# Recognizing a helix and a strand edge: a nanobody against a heavy-metal-associated domain

A surface that mixes charged side chains, exposed leucines and open backbone poses a difficult chemical problem: a partner must cover the nonpolar atoms while compensating polar groups for the water they lose. A heavy-metal-associated domain-containing protein from Bacillaceae presented such a site, where a helix lay beside a strand.

Target sequence: MTEELTLYIKEAVDRSSIQNLESLLLKLNGVERALVDTQDGEVKITYDTNRISSTDVEETIRQNGFYLS

Starting nanobody sequence: QVQLVESGGGSVQAGGSLRLSCVASGDTSSVRVYGWFRQAPGKEREGVAALYANLGIIYYADSVKGRFTVSLDNAKNTVYLQMNSLKPEDTALYYCAAVKAITKLYFDADVYDYWGQGTQVTVSA

All structures and binding effects described here were computed, and only experiments could confirm them. Residues are numbered sequentially along each chain, without an antibody numbering scheme.

Initially, the nanobody's CDR1 and CDR2 loops met the target helix around Q19, E22, S23 and L26, while CDR3 reached from that helix to the strand spanning E32 to L35. Each variant was made from, and compared with, the baseline, meaning the best design up to that point.

## R32Q

In the binder's CDR1, R32 formed a salt bridge with target E22. Replacing it with glutamine was predicted to destabilize the complex greatly. No reliable binding geometry emerged, and the mutation was dropped. Glutamine can donate hydrogen bonds but carries no charge, so the attraction to the E22 carboxylate was probably important.

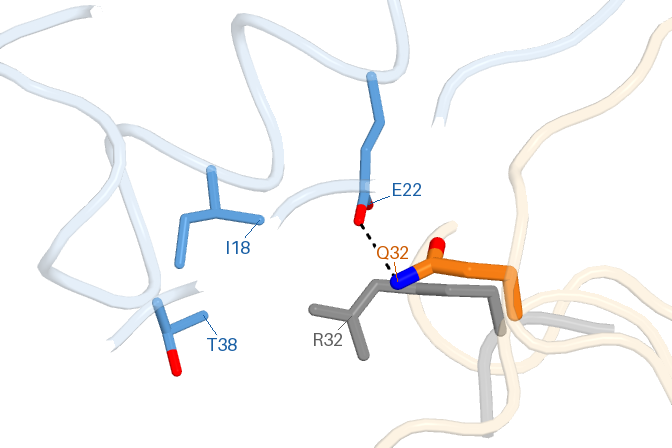
R32Q near target I18, E22 and T38, with the old side chain in gray, the new in orange and target residues in blue. The close-ups each come from a single predicted structure, whose polar contacts are dashed; the description keeps to bonds found in a majority of the models.

## L55R and K104M

Binder L55 lay against target Q19 and S23. K104 touched target L26 and V31, hydrogen-bonded to the backbone of L26, L28 and V31, and paired its own backbone with that of E32. With arginine at 55 and methionine at 104, the nanobody was far less likely to bind, by the model. It could not be placed with confidence. Either the added charge at 55 or the lost hydrogen-bond donor at 104 could have been responsible.

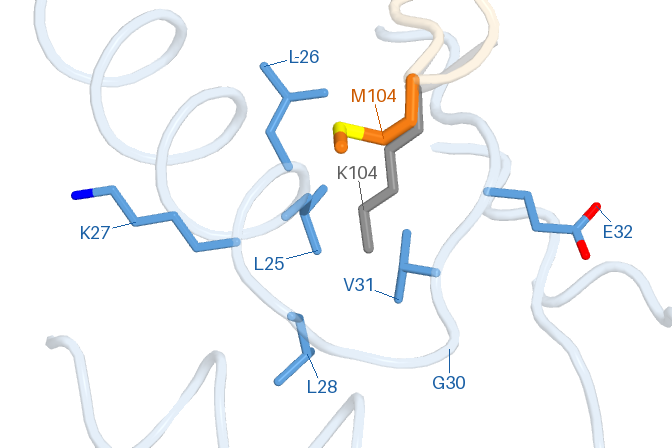
K104M, overlaid on the baseline pose, with target L25 to L28 and G30 to E32.

## Y52R

This mutation put arginine in place of a CDR2 tyrosine that rested on target L26. The variant came out far behind in the prediction. Its contacts could not be established, but a charged group was plausibly a poor substitute for an aromatic ring beside leucine.

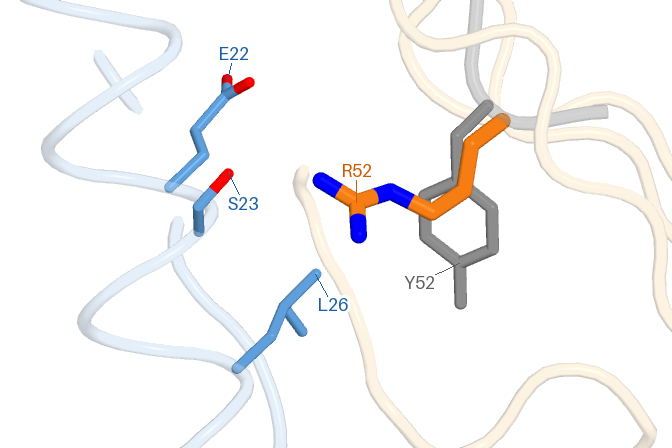
Y52R beside target E22, S23 and L26.

## I57L and K100R

These conservative mutations altered binder I57, which grazed target L26, and K100, which grazed target L35. The pair came out about level in the prediction and was not adopted. Both new side chains remained just as peripheral, which probably explained the indifference.

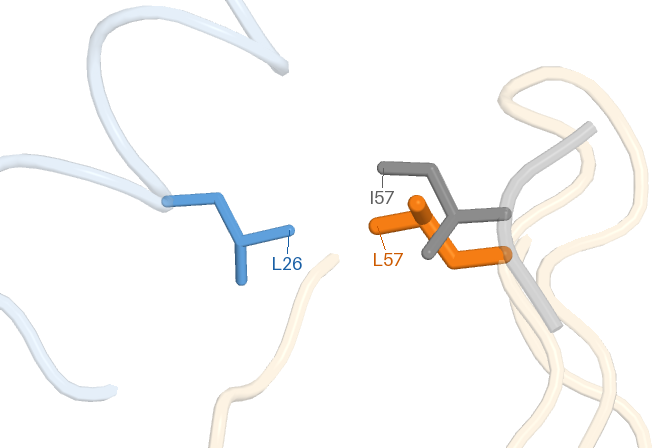
I57L beside target L26.

## K104H

Histidine replaced the CDR3 lysine that hydrogen-bonded to the target backbone at L26, L28 and V31. By the model, the variant was about as likely to bind as the baseline, which stayed unchanged. H104 kept a hydrogen bond to the V31 backbone and leaned on target E32. Lysine's wider network apparently offered little net advantage, perhaps because removing water from its charged tip was costly.

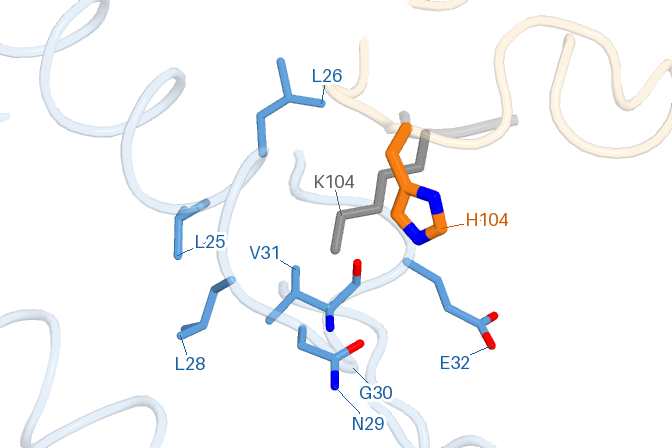
K104H with target L25, L26 and L28 to E32.

## I57L and I102T

Binder I102 nestled among target E22, L26 and A34, sharing a backbone hydrogen bond with A34, while I57 only skimmed L26. Threonine at 102 with leucine at 57 gave a poorer predicted binder. T102 kept the same neighbors and backbone bond, and L57 had no lasting contact. Since I57L had been tolerated in another pair, the likelier cause was threonine's smaller, more polar side chain in a largely nonpolar setting.

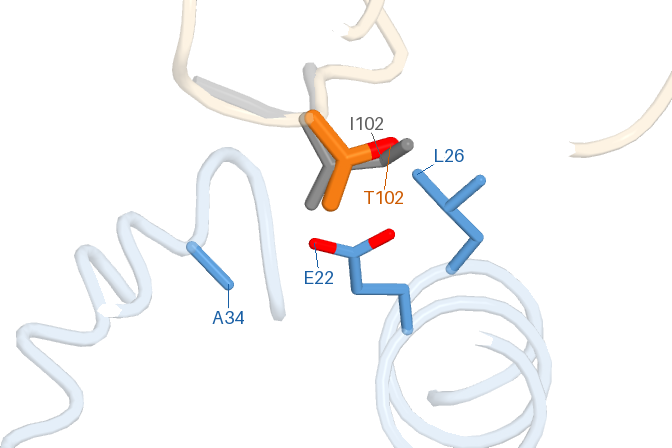
I102T among target E22, L26 and A34.

## L55E

Glutamate replaced the binder leucine that lay across target Q19 and S23. This mutation was predicted to destabilize the complex severely. No dependable arrangement was found, and the starting design remained the baseline. The carboxylate may have both spoiled a nonpolar contact and repelled nearby target E22.

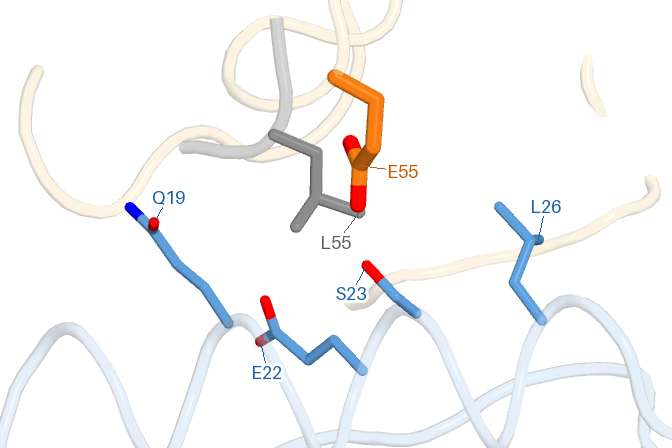
L55E near target Q19, E22, S23 and L26.

## K104V and A109P

In CDR3, valine replaced K104, with its hydrogen bonds to the target backbone, and proline replaced A109, which had no persistent target contact. The variant came out ahead in the prediction and became the baseline.

V104 gave up the side-chain hydrogen bonds but kept the backbone pairing with target E32 and rested against that residue. P109 stayed out of the interface. Valine favors extended backbone and proline restricts motion, so either might have helped hold the loop in shape, but their contributions were not separated.

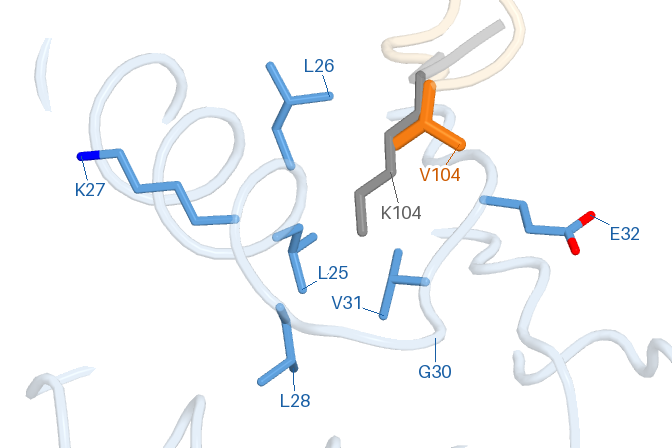
K104V with target L25 to L28 and G30 to E32.

## L55R and T103S

In the new baseline, binder L55 touched target S23, while T103 hydrogen-bonded to the backbone of target E32 and contacted R33. Arginine at 55 with serine at 103 made a far poorer predicted binder. The variant had no trustworthy placement. Serine preserves threonine's hydroxyl, and each variant with a charge at 55 had fared badly, so suspicion fell on L55R, although T103S could not be cleared.

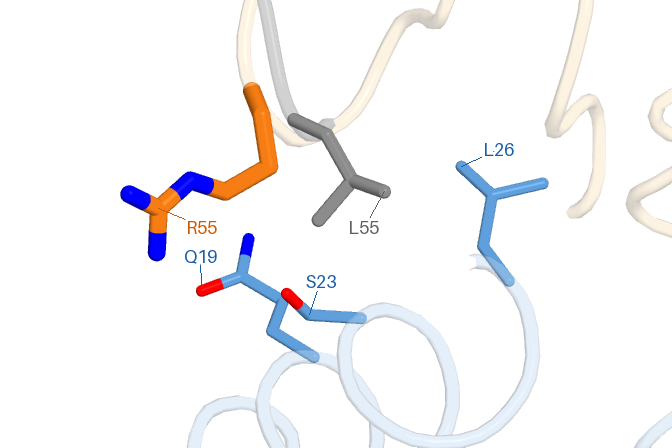
L55R, overlaid on the baseline pose, with target Q19, S23 and L26.

## N54L and V104R

Binder N54 touched target Q19 and made a backbone hydrogen bond to it, while V104 paired with target E32. With leucine at 54 and arginine at 104, the complex was predicted to be about as stable as before, and the baseline stood.

L54 kept the Q19 interactions and reached target R15, and neighboring L55 gained contact with target E22. R104 retained the E32 pairing and restored hydrogen bonds to the backbone of L26, L28 and V31. The added contacts brought no net benefit, possibly because the mutations offset each other.

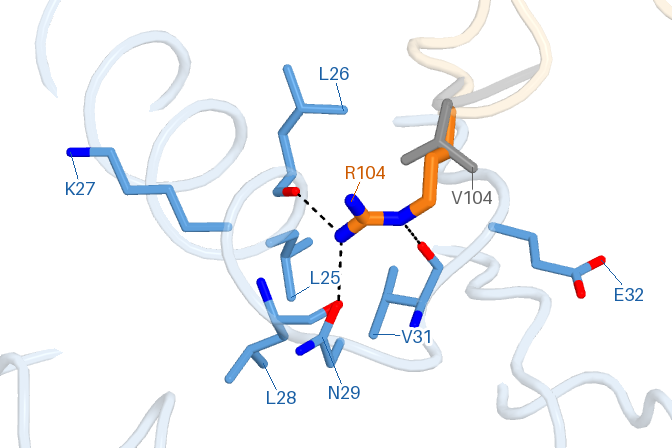
V104R with target L25 to N29, V31 and E32.

## N54L

Here leucine alone replaced the asparagine that met target Q19. The mutation was predicted to stabilize the complex and was carried forward. L54 spread across target R15, I18 and Q19, though the backbone hydrogen bond disappeared. Covering I18 and the hydrocarbon stems of its polar neighbors probably outweighed that loss. The comparison also suggested that arginine at 104 had cancelled this benefit in the preceding variant.

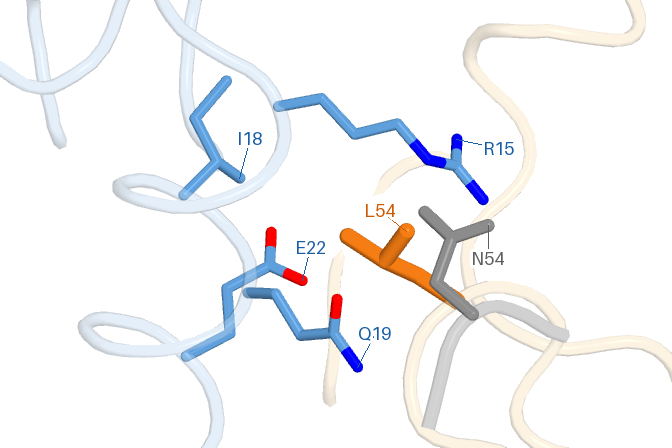
N54L near target R15, I18, Q19 and E22.

## V111I

Binder V111, in CDR3, made only glancing contact with target R33. Lengthening it to isoleucine left the nanobody less likely to bind, by the model, so valine stayed. I111 was equally marginal to R33, and the contacts did not explain the result.

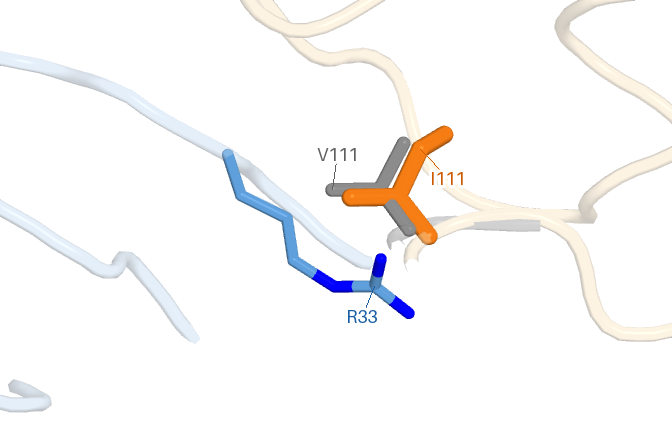
V111I beside target R33.

## A101H

Histidine replaced binder A101, whose small side chain sat against target R33 and L35. The variant came out behind in the prediction. H101 touched the same residues without finding new partners, suggesting that a bulkier, more polar ring suited this stretch of strand less well than a methyl group.

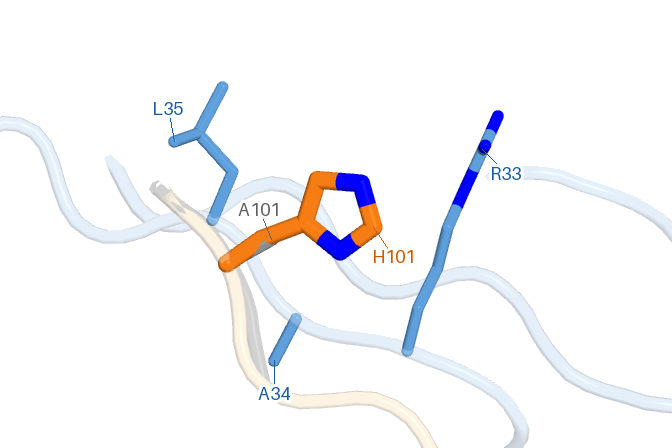
A101H against target R33, A34 and L35.

## V99D and K100R

Binder V99 and K100 lightly brushed target R33 and L35, respectively. Mutating them to aspartate and arginine yielded a poorer predicted binder, and neither change was kept. Yet D99 formed a salt bridge with R33, and binder T103 gained contact with that arginine, while R100 stayed peripheral. The ion pair may not have repaid the cost of stripping water from its charges, although a contribution from K100R was not excluded.

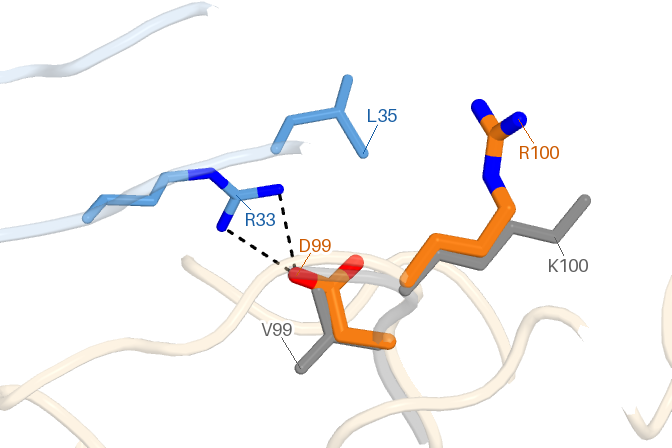
V99D and K100R with target R33 and L35.

## I102F

Phenylalanine replaced the binder isoleucine seated among target E22, L26 and A34. By the model, this variant was more likely to bind, and it became the baseline.

F102 preserved those contacts and the backbone bond to A34 while extending to target L25. Elsewhere, binder Y52 lost its contact with L26, and R32 lost close packing against E22 but kept the salt bridge. Fuller occupation of the space between helix and strand apparently outweighed these losses.

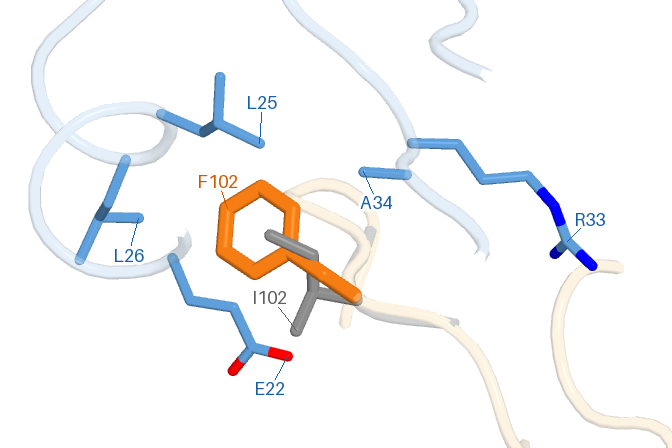
I102F among target E22, L25, L26, R33 and A34.

## L54A

Binder L54 covered target R15, I18 and Q19. Trimming it to alanine was predicted to destabilize the complex greatly, and leucine was retained. A54 reached only Q19. Together with the result for N54L, this implied that the position needed reach as well as nonpolar character.

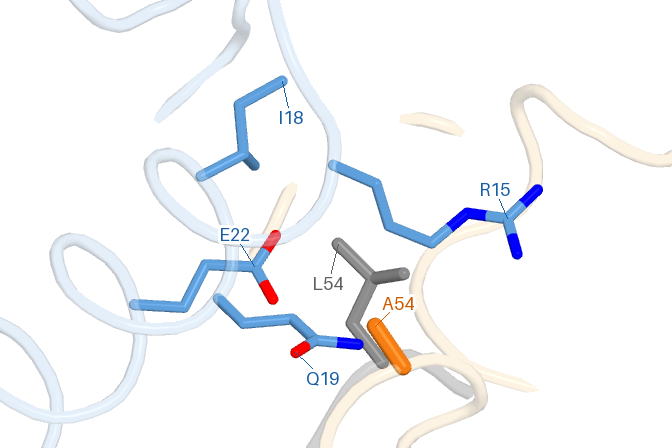
L54A near target R15, I18, Q19 and E22.

## V99Y

Tyrosine was substituted for binder V99, at the fringe of target R33. The prediction put this variant behind the baseline. Y99 settled against R33, but binder A101 lost its own contact there, so the ring may have displaced a more useful interaction. As with aspartate, engaging R33 more closely from position 99 brought no advantage.

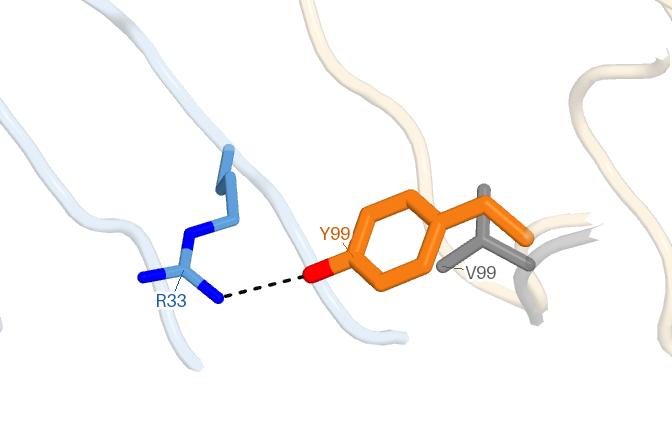
V99Y beside target R33.

## F102S

Serine replaced the binder ring that contacted target E22, L25, L26 and A34. The nanobody became far less likely to bind, by the model. No well-defined complex emerged. A small hydroxyl-bearing side chain presumably left the nonpolar patch uncovered, consistent with the earlier threonine variant.

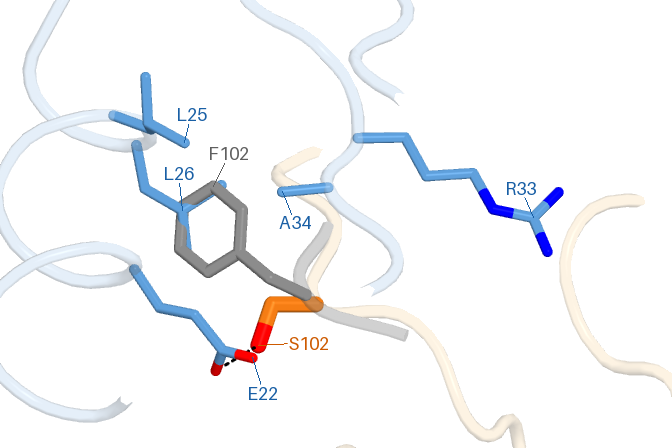
F102S among target E22, L25, L26, R33 and A34.

## The resulting design and the preferences of the site

The best design carried N54L, I102F, K104V and A109P. It was a far better predicted binder than the starting nanobody, with a confidently modelled interface.

Final sequence: QVQLVESGGGSVQAGGSLRLSCVASGDTSSVRVYGWFRQAPGKEREGVAALYALLGIIYYADSVKGRFTVSLDNAKNTVYLQMNSLKPEDTALYYCAAVKAFTVLYFDPDVYDYWGQGTQVTVSA

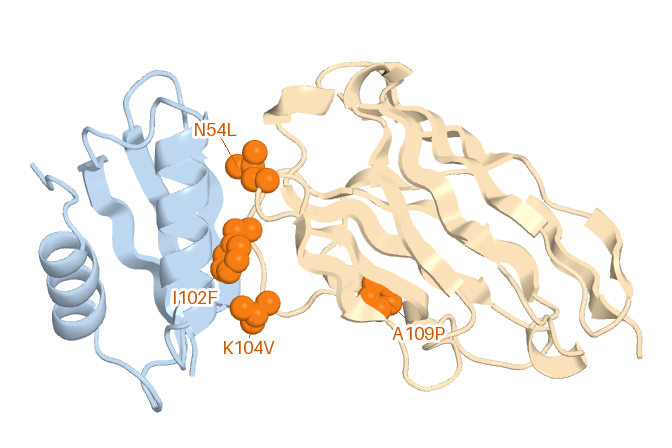
The final complex, with the target in pale blue, the binder in pale orange and the side chains changed from the start as orange spheres.

Along the target helix, the predictions favored substantial nonpolar side chains accompanied by a well-placed charge. Binder L54 covered target R15, I18 and Q19, binder L55 lay over Q19, E22 and S23, and binder R32 paired with E22. Between helix and strand, they favored a large hydrophobic ring at binder position 102, contacting target E22, L25, L26 and A34.

Along the strand, they favored hydrogen bonds to the target backbone, from binder F102 to A34 and from T103 and V104 to E32. A small alanine suited position 101, and valine suited 104, where it had been introduced together with proline at 109.

The predictions argued against neutralizing binder R32, placing arginine at 52 or a charge at 55, shortening 54, and making 102 small and polar. They also disfavored the larger side chains tried at 99, 101 and 111, all near target R33. Extra polar contacts from 99 or 104 brought no evident benefit, whereas wider nonpolar coverage from 54 and 102 improved predicted binding.